The target is bacterial ribosomal RNA small subunit methyltransferase D.

Target sequence: MPYYVRIIGGSLRGRRLRVVTEPPELRPIADRAREALFNILRRWEKERLFIDVFAGSGSVGIEALSRGAQQAVFIEKHPRLVRLLKDQLQQLGLAERATVLQADAYRWAQHWTPPKEPVTVFLGPPYADFVRRAVEMRQLIAELQAKLPPDSVLVVQTDSVYPPTELPDADHWEVRRYGRTQLCFWHKTNHAPF

Starting nanobody (both chains numbered sequentially): EVQLVESGGGLVQPGGSLRLSCAASGSIFRINSGAWYRQAPGKGRELVAGIFSGDETAYADSVKGRFTISRDNAKNTLYLQMNSLRPEDTAVYYCAFSIRLRGSDPDDLYWGQGTLVTVSS

The predicted pose of the binder on its target:
Amino acid sequence: MPYYVRIIGGSLRGRRLRVVTEPPELRPIADRAREALFNILRRWEKERLFIDVFAGSGSVGIEALSRGAQQAVFIEKHPRLVRLLKDQLQQLGLAERATVLQADAYRWAQHWTPPKEPVTVFLGPPYADFVRRAVEMRQLIAELQAKLPPDSVLVVQTDSVYPPTELPDADHWEVRRYGRTQLCFWHKTNHAPF
Amino acid sequence: EVQLVESGGGLVQPGGSLRLSCAASGSIFRINSGAWYRQAPGKGRELVAGIFSGDETAYADSVKGRFTISRDNAKNTLYLQMNSLRPEDTAVYYCAFSIRLRGSDPDDLYWGQGTLVTVSS
């Protein structure tokens, strides 16, 4: 039986999105956490590039497009998920506002050239990567922090047992927890440190 | 007040085994996830093993195949079985739980005080 989530807000509110839930590490962010994510991102979601890294079924990037993101880029390495995501973007009429890159997120981040305008980036990796690939994950996050233009926002989804003090630039993250989901928000500023 | 108490550390020879336990006490609505960390002298704290939703487990490469994380939800207890111990496993081991105290509360991260494991001949 196919599993669906609903787009929560924006121009596509109420439309259904087919998602992959097996194996469990492919399950999309919970509805409560996705809603909270975009309530917090309200000032940084419209008329920007949104990058959905470890996109999975694309529920976060598609929600961003519905809520007014100018364009979305989806980074996903699995061919089946890439195909599902492209089909969903076409069915929702979003294909012209979306780019799907079949890529390994760790390599993508190393070679990515950021735009000059502010960007919102969401990292939703499998929770196991924070254990199995902890060094590479910290390097990925630090690479993005260095590359992001001023006024950009980086969001990292972790399991709620992950201590935010392990994130690069640890003192500058805002943290919210929604069940097993932890969302960590980092805002790139032009200002000197405190 | 919630307390996490680790036990099971000690001195062991290379190749030996230890089982660490971490019990959460207090008024708890739900424990969501558990993890074991370690900190060797002069090193940063390392996430060694985690047990997540659906009882999915993950291990750092340095311990995979030797360590097994598990939990007993009825006892609010997290375990780390450590086999084939090596001198480089010497560290203070910390447990962590993500805990919700009451149904309407946000989850929060709780730490034990640590238990020393020394692997030496």

The structures and binding effects described here may be plausible, but all are computed, not measured.

## Positions 34 and 108

Are G to N at position 34 and D to E at position 108, made together in the binder, expected to enhance or reduce affinity?

Result: Expected to reduce it sharply. G34 in CDR1 grazes target V161, while D108 in CDR3 forms a salt bridge with target R177. The variant has no reliable pose, and neither mutation can be blamed alone. The starting design remains the current lead.

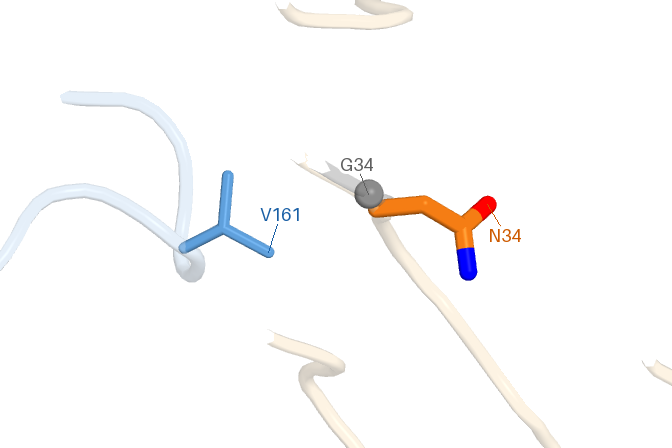
G to N at position 34 near target V161, with the old side chain gray, the new one orange and target residues blue. The close-ups each come from a single predicted structure, whose polar contacts are dashed; the discussion ignores those that don't recur across predictions.

## Position 59

What happens to predicted affinity when Y to D at position 59 is introduced?

Result: It rises, and this variant becomes the current lead. Both tyrosine and aspartate at this CDR2 position only brush target V131 and R132. A negative charge near the arginine may help, but the contacts show no clear cause.

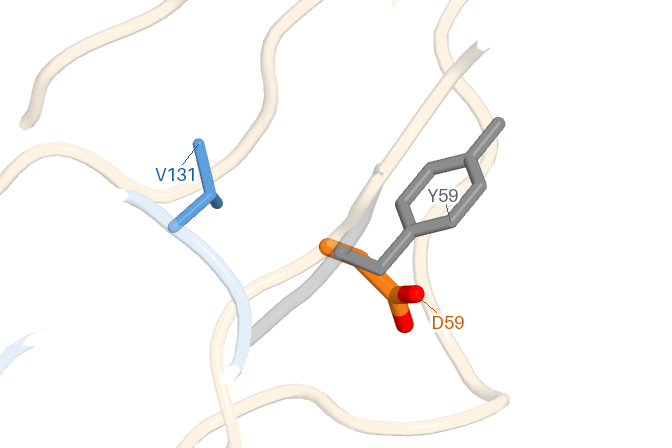
Y to D at position 59, beside target V131.

## Position 53

Is the variant with S to E at position 53 predicted to bind worse?

Result: Yes, far worse. S53 in CDR2 rests against target R180. Glutamate might seem a natural partner for arginine, yet the variant cannot be placed with confidence, leaving the loss unexplained.

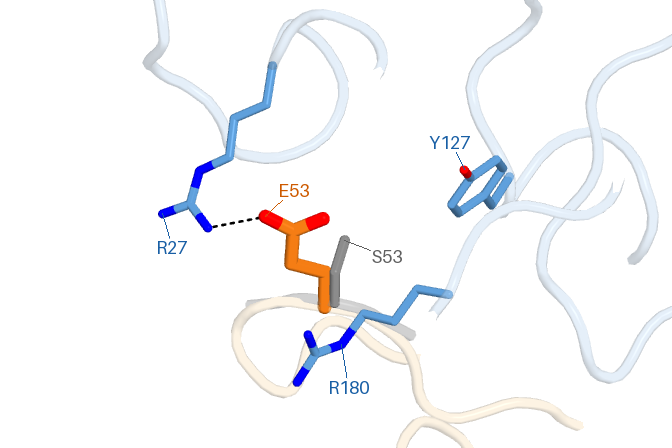
S to E at position 53, with target R27, Y127 and R180.

## Position 33

Should we expect S to Y at position 33 to enhance or reduce affinity?

Result: A large reduction is expected. S33 in CDR1 hydrogen-bonds to target D159 and sits against V161. No dependable pose emerges with tyrosine, whose ring may be unable to put a hydroxyl where serine does.

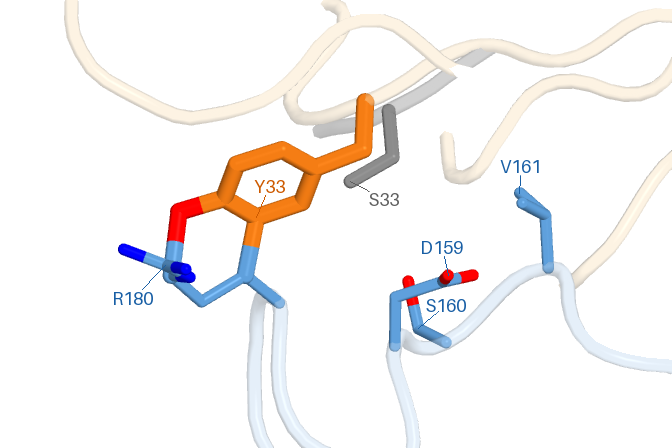
S to Y at position 33, among target D159, S160, V161 and R180.

## Positions 50 and 52

What happens to modelled affinity with G to P at position 50 and F to M at position 52?

Result: It falls steeply. In the current lead's CDR2, G50 skims target V131, and F52 nestles against target Y127, A128, V131 and D159. The variant's pose is uncertain. Proline could distort the backbone, or methionine could be a poor substitute for the flat ring, but the pair does not separate these possibilities.

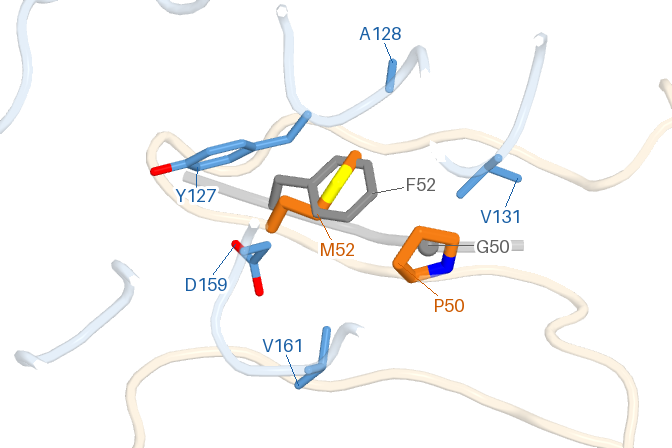
G to P at position 50 and F to M at position 52, with target Y127, A128, V131 and D159.

## Position 97

Is F to V at position 97 predicted to make binding worse?

Result: No, better, and V97 joins D59 in the current lead. This CDR3 residue has minimal contact with target V161 either way, so the effect may be indirect. Binder S53 gains a hydrogen bond to target R180, and binder E56 settles against target A128. Meanwhile, binder S98 stops packing against target S160, and binder D108 loses its salt bridge to target R177.

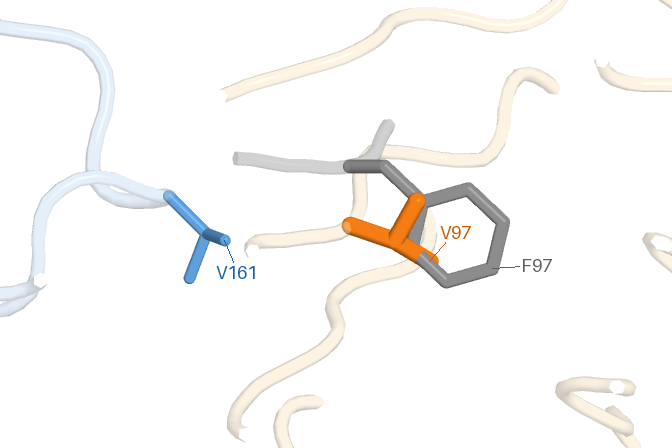
F to V at position 97, near target V161.

## Position 56

Is E to R at position 56 expected to be affinity-enhancing or affinity-reducing?

Result: Expected to be strongly reducing. E56 in CDR2 lies against target A128 and the like-charged E25, and forms a salt bridge with target R132. Arginine pairs with E25 but gives up the other contacts, which appear to be worth more than relieving the repulsion.

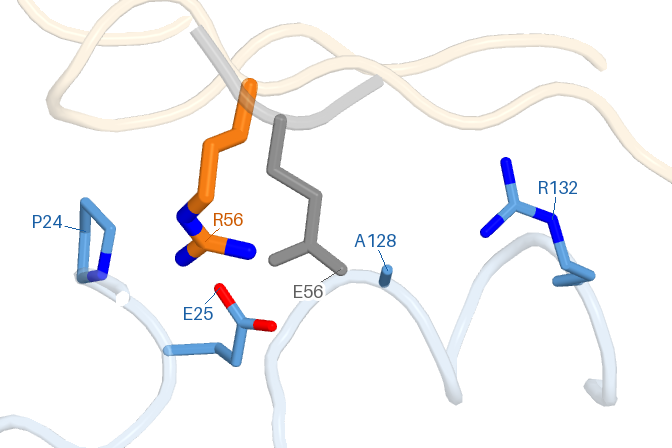
E to R at position 56, with target P24, E25, A128 and R132.

## Position 53 revisited

What happens to predicted affinity when S to E at position 53 is introduced with V97 in place?

Result: It holds about steady, and the current lead keeps serine. Glutamate trades serine's hydrogen bond to target R180 for salt bridges with R180 and R27, plus packing against R27. The cost of stripping water from those charges may offset their attraction. The same mutation fares far worse before V97 arrives, so background seems to matter.

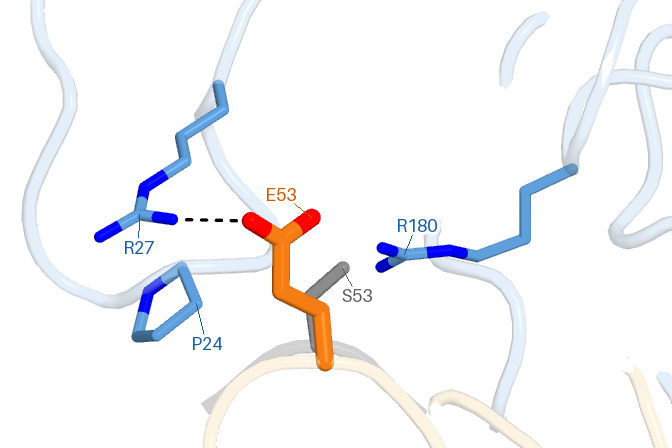
S to E at position 53, alongside target P24, R27 and R180.

## Positions 34 and 53

Is the variant with G to L at position 34 and S to T at position 53 predicted to bind worse?

Result: Yes, much worse. L34, like glycine, hardly meets target V161. T53 leans on target P24 and lacks serine's hydrogen bond to R180. Elsewhere, binder N32 and D107 gain contacts with target G179, but binder R100 nears the like-charged target R32, and binder E56 leaves target A128. Either mutation could be responsible.

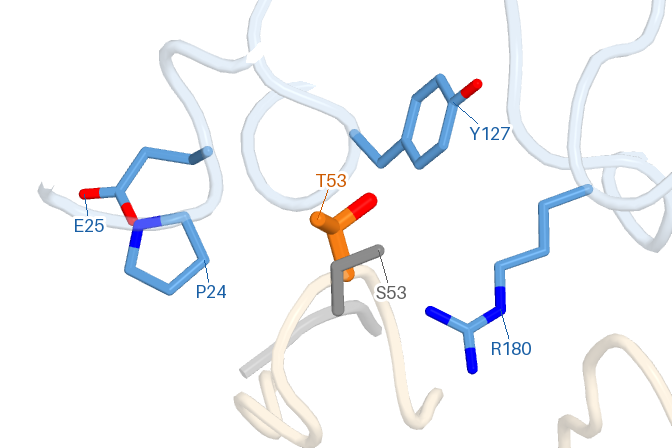
S to T at position 53, with target P24, E25, Y127 and R180.

## Position 58

Is A to E at position 58 expected to enhance or reduce affinity?

Result: Expected to reduce it greatly. The methyl group of A58 in CDR2 tucks against target A128, V131 and R132. Glutamate yields no convincing pose, and is probably too large and polar for this spot despite the nearby arginine.

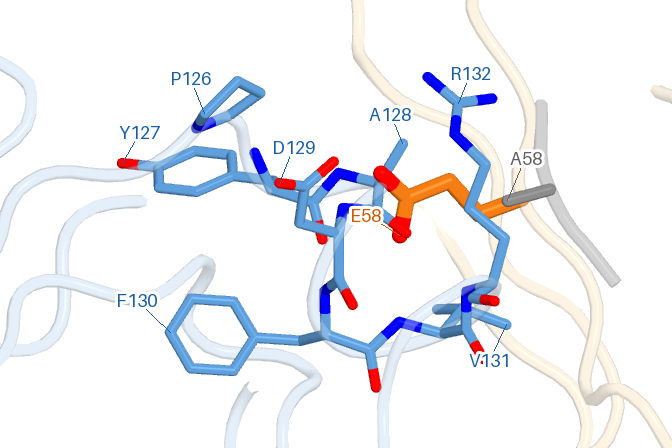
A to E at position 58, laid onto the earlier design's pose, with target residues P126 through R132.

## Position 33 revisited

What does S to Y at position 33 do to computed affinity now that the current lead carries V97?

Result: It drops steeply again. Serine still hydrogen-bonds to target D159, and the tyrosine variant again cannot be positioned reliably. Unlike glutamate at position 53, this mutation is rejected just as firmly in the new background.

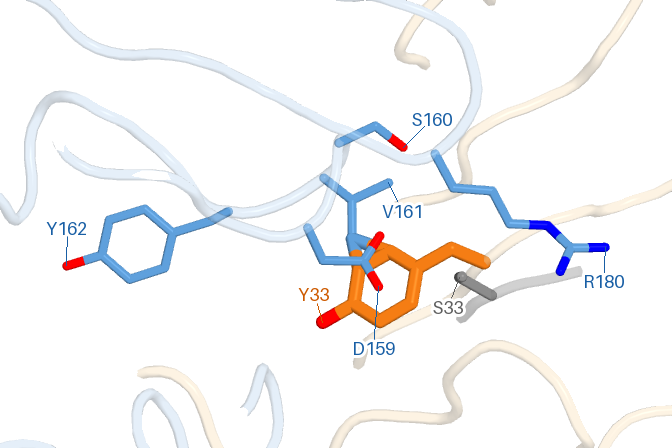
S to Y at position 33, with target D159, V161, Y162 and R180.

## Position 56 revisited

Is the variant with E to F at position 56 predicted to bind worse?

Result: Yes, worse. Phenylalanine lies against target E25, A128 and R132 but cannot form glutamate's salt bridge with R132. Both replacements lose that bridge, suggesting it matters. Retained packing may explain why phenylalanine costs less than arginine.

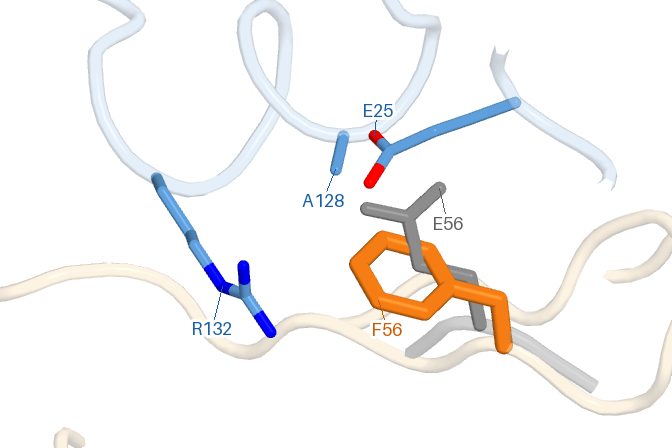
E to F at position 56, beside target E25, A128 and R132.

## Tryptophan at position 33

Should S to W at position 33 be expected to enhance or reduce affinity?

Result: Expected to reduce it. Serine's hydrogen bond to target D159 disappears and the pose shifts, with tryptophan against target V131, V161, Y162 and P163. Binder Y37 switches its hydrogen bond from the target's V161 backbone to E166, binder S53 picks up D159, and binder A35 leaves V161. The rearrangement seems to compensate only partly.

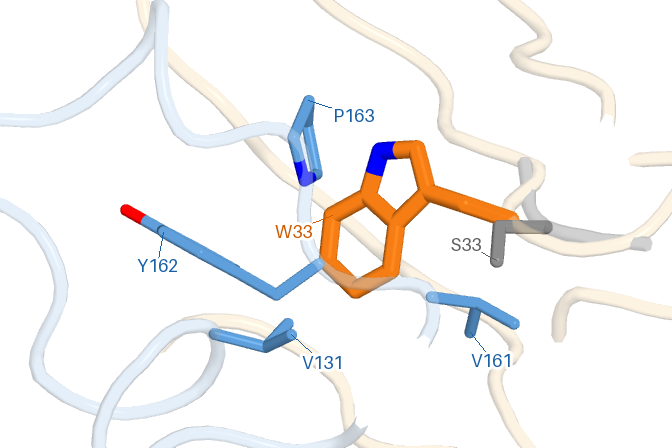
S to W at position 33, with the old binder laid onto the new pose near target V131, V161, Y162 and P163.

## Aspartate at position 33

What happens to predicted affinity with S to D at position 33?

Result: It falls a long way. No trustworthy pose is available, but charge offers a likely reason: a hydroxyl that bonds to target D159 becomes a carboxylate that would repel it.

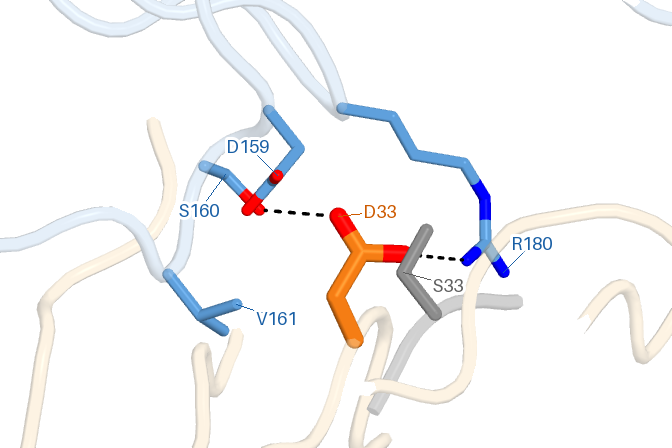
S to D at position 33, among target D159, S160, V161 and R180.

## Position 50 alone

Is G to T at position 50 predicted to weaken binding?

Result: Yes, severely. G50 makes only glancing contact with target V131, yet threonine leaves the binder without a well-defined pose. Since binder F52 is unchanged here, glycine appears to matter in its own right, perhaps for its size or backbone freedom.

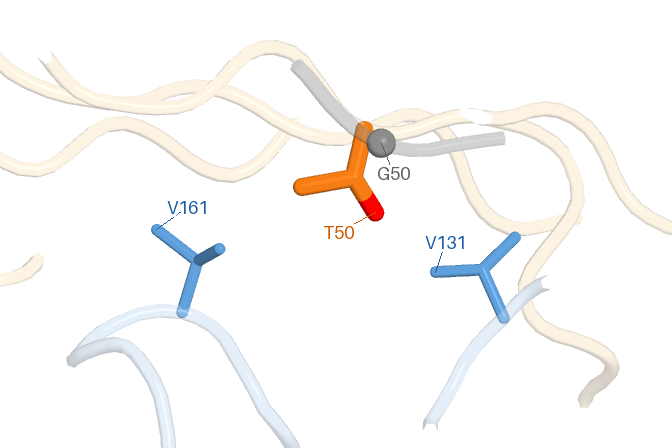
G to T at position 50, near target V131 and V161.

## Position 34 alone

Is G to A at position 34 expected to be affinity-enhancing or affinity-reducing?

Result: Expected to be reducing. Both residues scarcely reach target V161, so the contacts do not explain it. Every variant replacing G34 loses ground, hinting that the binder's local structure prefers glycine.

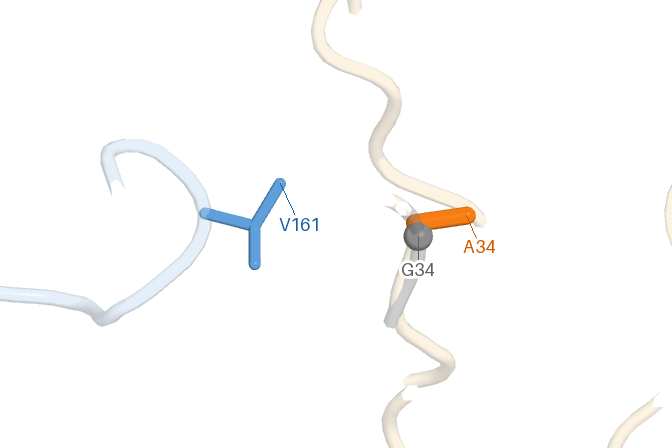
G to A at position 34, beside target V161.

## Positions 32 and 96

What happens to modelled affinity with N to E at position 32 and A to G at position 96?

Result: It rises, and both mutations enter the current lead. In CDR1, N32 rests on target R180, whereas E32 only brushes it. Position 96 in CDR3 stays at the fringe of target V161. Binder W111 gains packing against V161, while binder Y37 loses its contacts with target V161 and P163, and binder S53 its hydrogen bond to R180. Charge attraction or a subtle repositioning could be at work, but neither mutation can take sole credit.

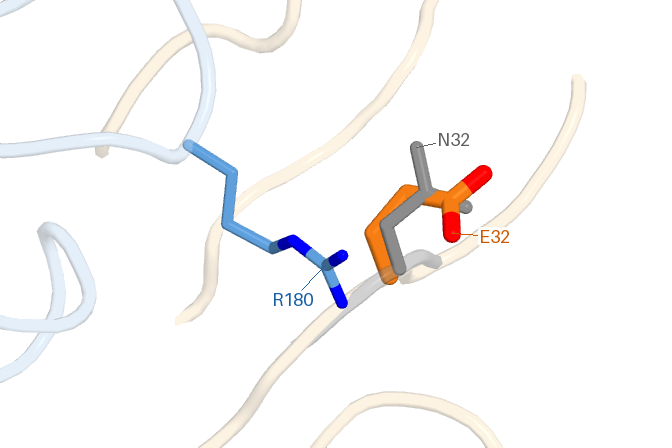
N to E at position 32, near target R180.

## Asparagine at position 33

Is the variant with S to N at position 33 predicted to bind worse?

Result: Yes, far worse. In the current lead, S33 hydrogen-bonds to target D159 and R180 and touches V161. Asparagine bonds to and presses against D159 but loses the other partners. Binder S98 also loses its hydrogen bond to target S160, and a new salt bridge from binder D107 to R180 apparently cannot make up the difference.

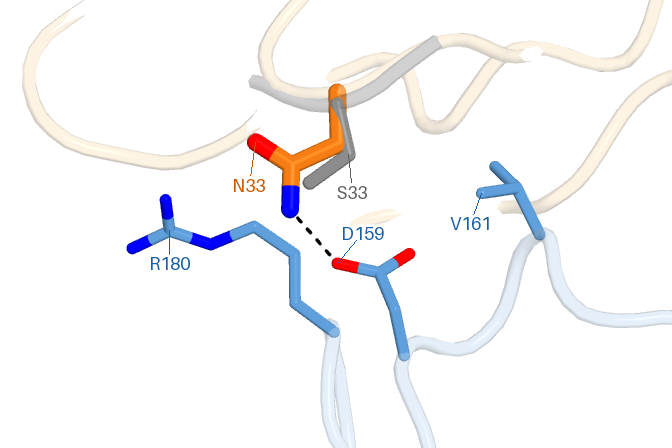
S to N at position 33, with target D159, V161 and R180.

## What this target wants

The best design combines N to E at position 32, Y to D at position 59, A to G at position 96 and F to V at position 97. It has a confidently modelled interface and is predicted to bind far better than the starting nanobody.

Final sequence: EVQLVESGGGLVQPGGSLRLSCAASGSIFRIESGAWYRQAPGKGRELVAGIFSGDETADADSVKGRFTISRDNAKNTLYLQMNSLRPEDTAVYYCGVSIRLRGSDPDDLYWGQGTLVTVSS

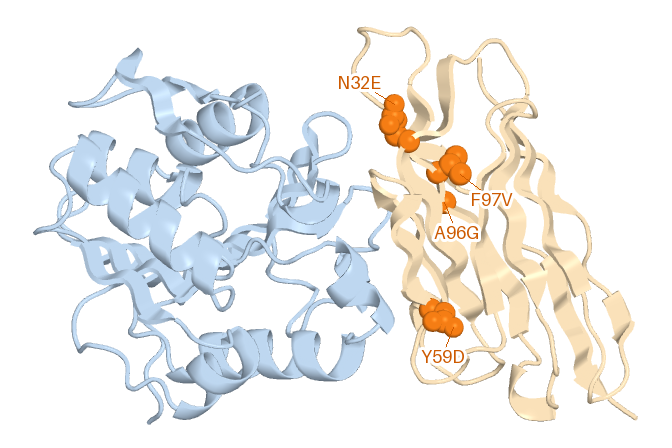
The whole final complex, with the target pale blue, the binder pale orange and side chains that differ from the start as orange spheres.

The predictions favor keeping the core contacts and adjusting their surroundings: every retained mutation ends up making only faint contact with the target.

Around target D159 to V161, they favor small hydrogen-bonding serines at binder positions 33 and 98, with nonpolar A35, L109 and W111 against V161. Along target Y127 to R132, the modelled interface uses the binder's hydrophobic L47, aromatic F52, small A58 and acidic E56, which pairs with R132. Binder D107 rests on target G179 and R180. Of these contacts, only positions 33, 56 and 58 are tested individually.

The predictions argue against making S33 larger or charged, removing the acid at position 56, crowding position 58 with glutamate, or replacing G34 or G50. They also caution against chasing salt bridges, since new ones at binder positions 53, 56 and 107 all appear in variants with no predicted gain in affinity.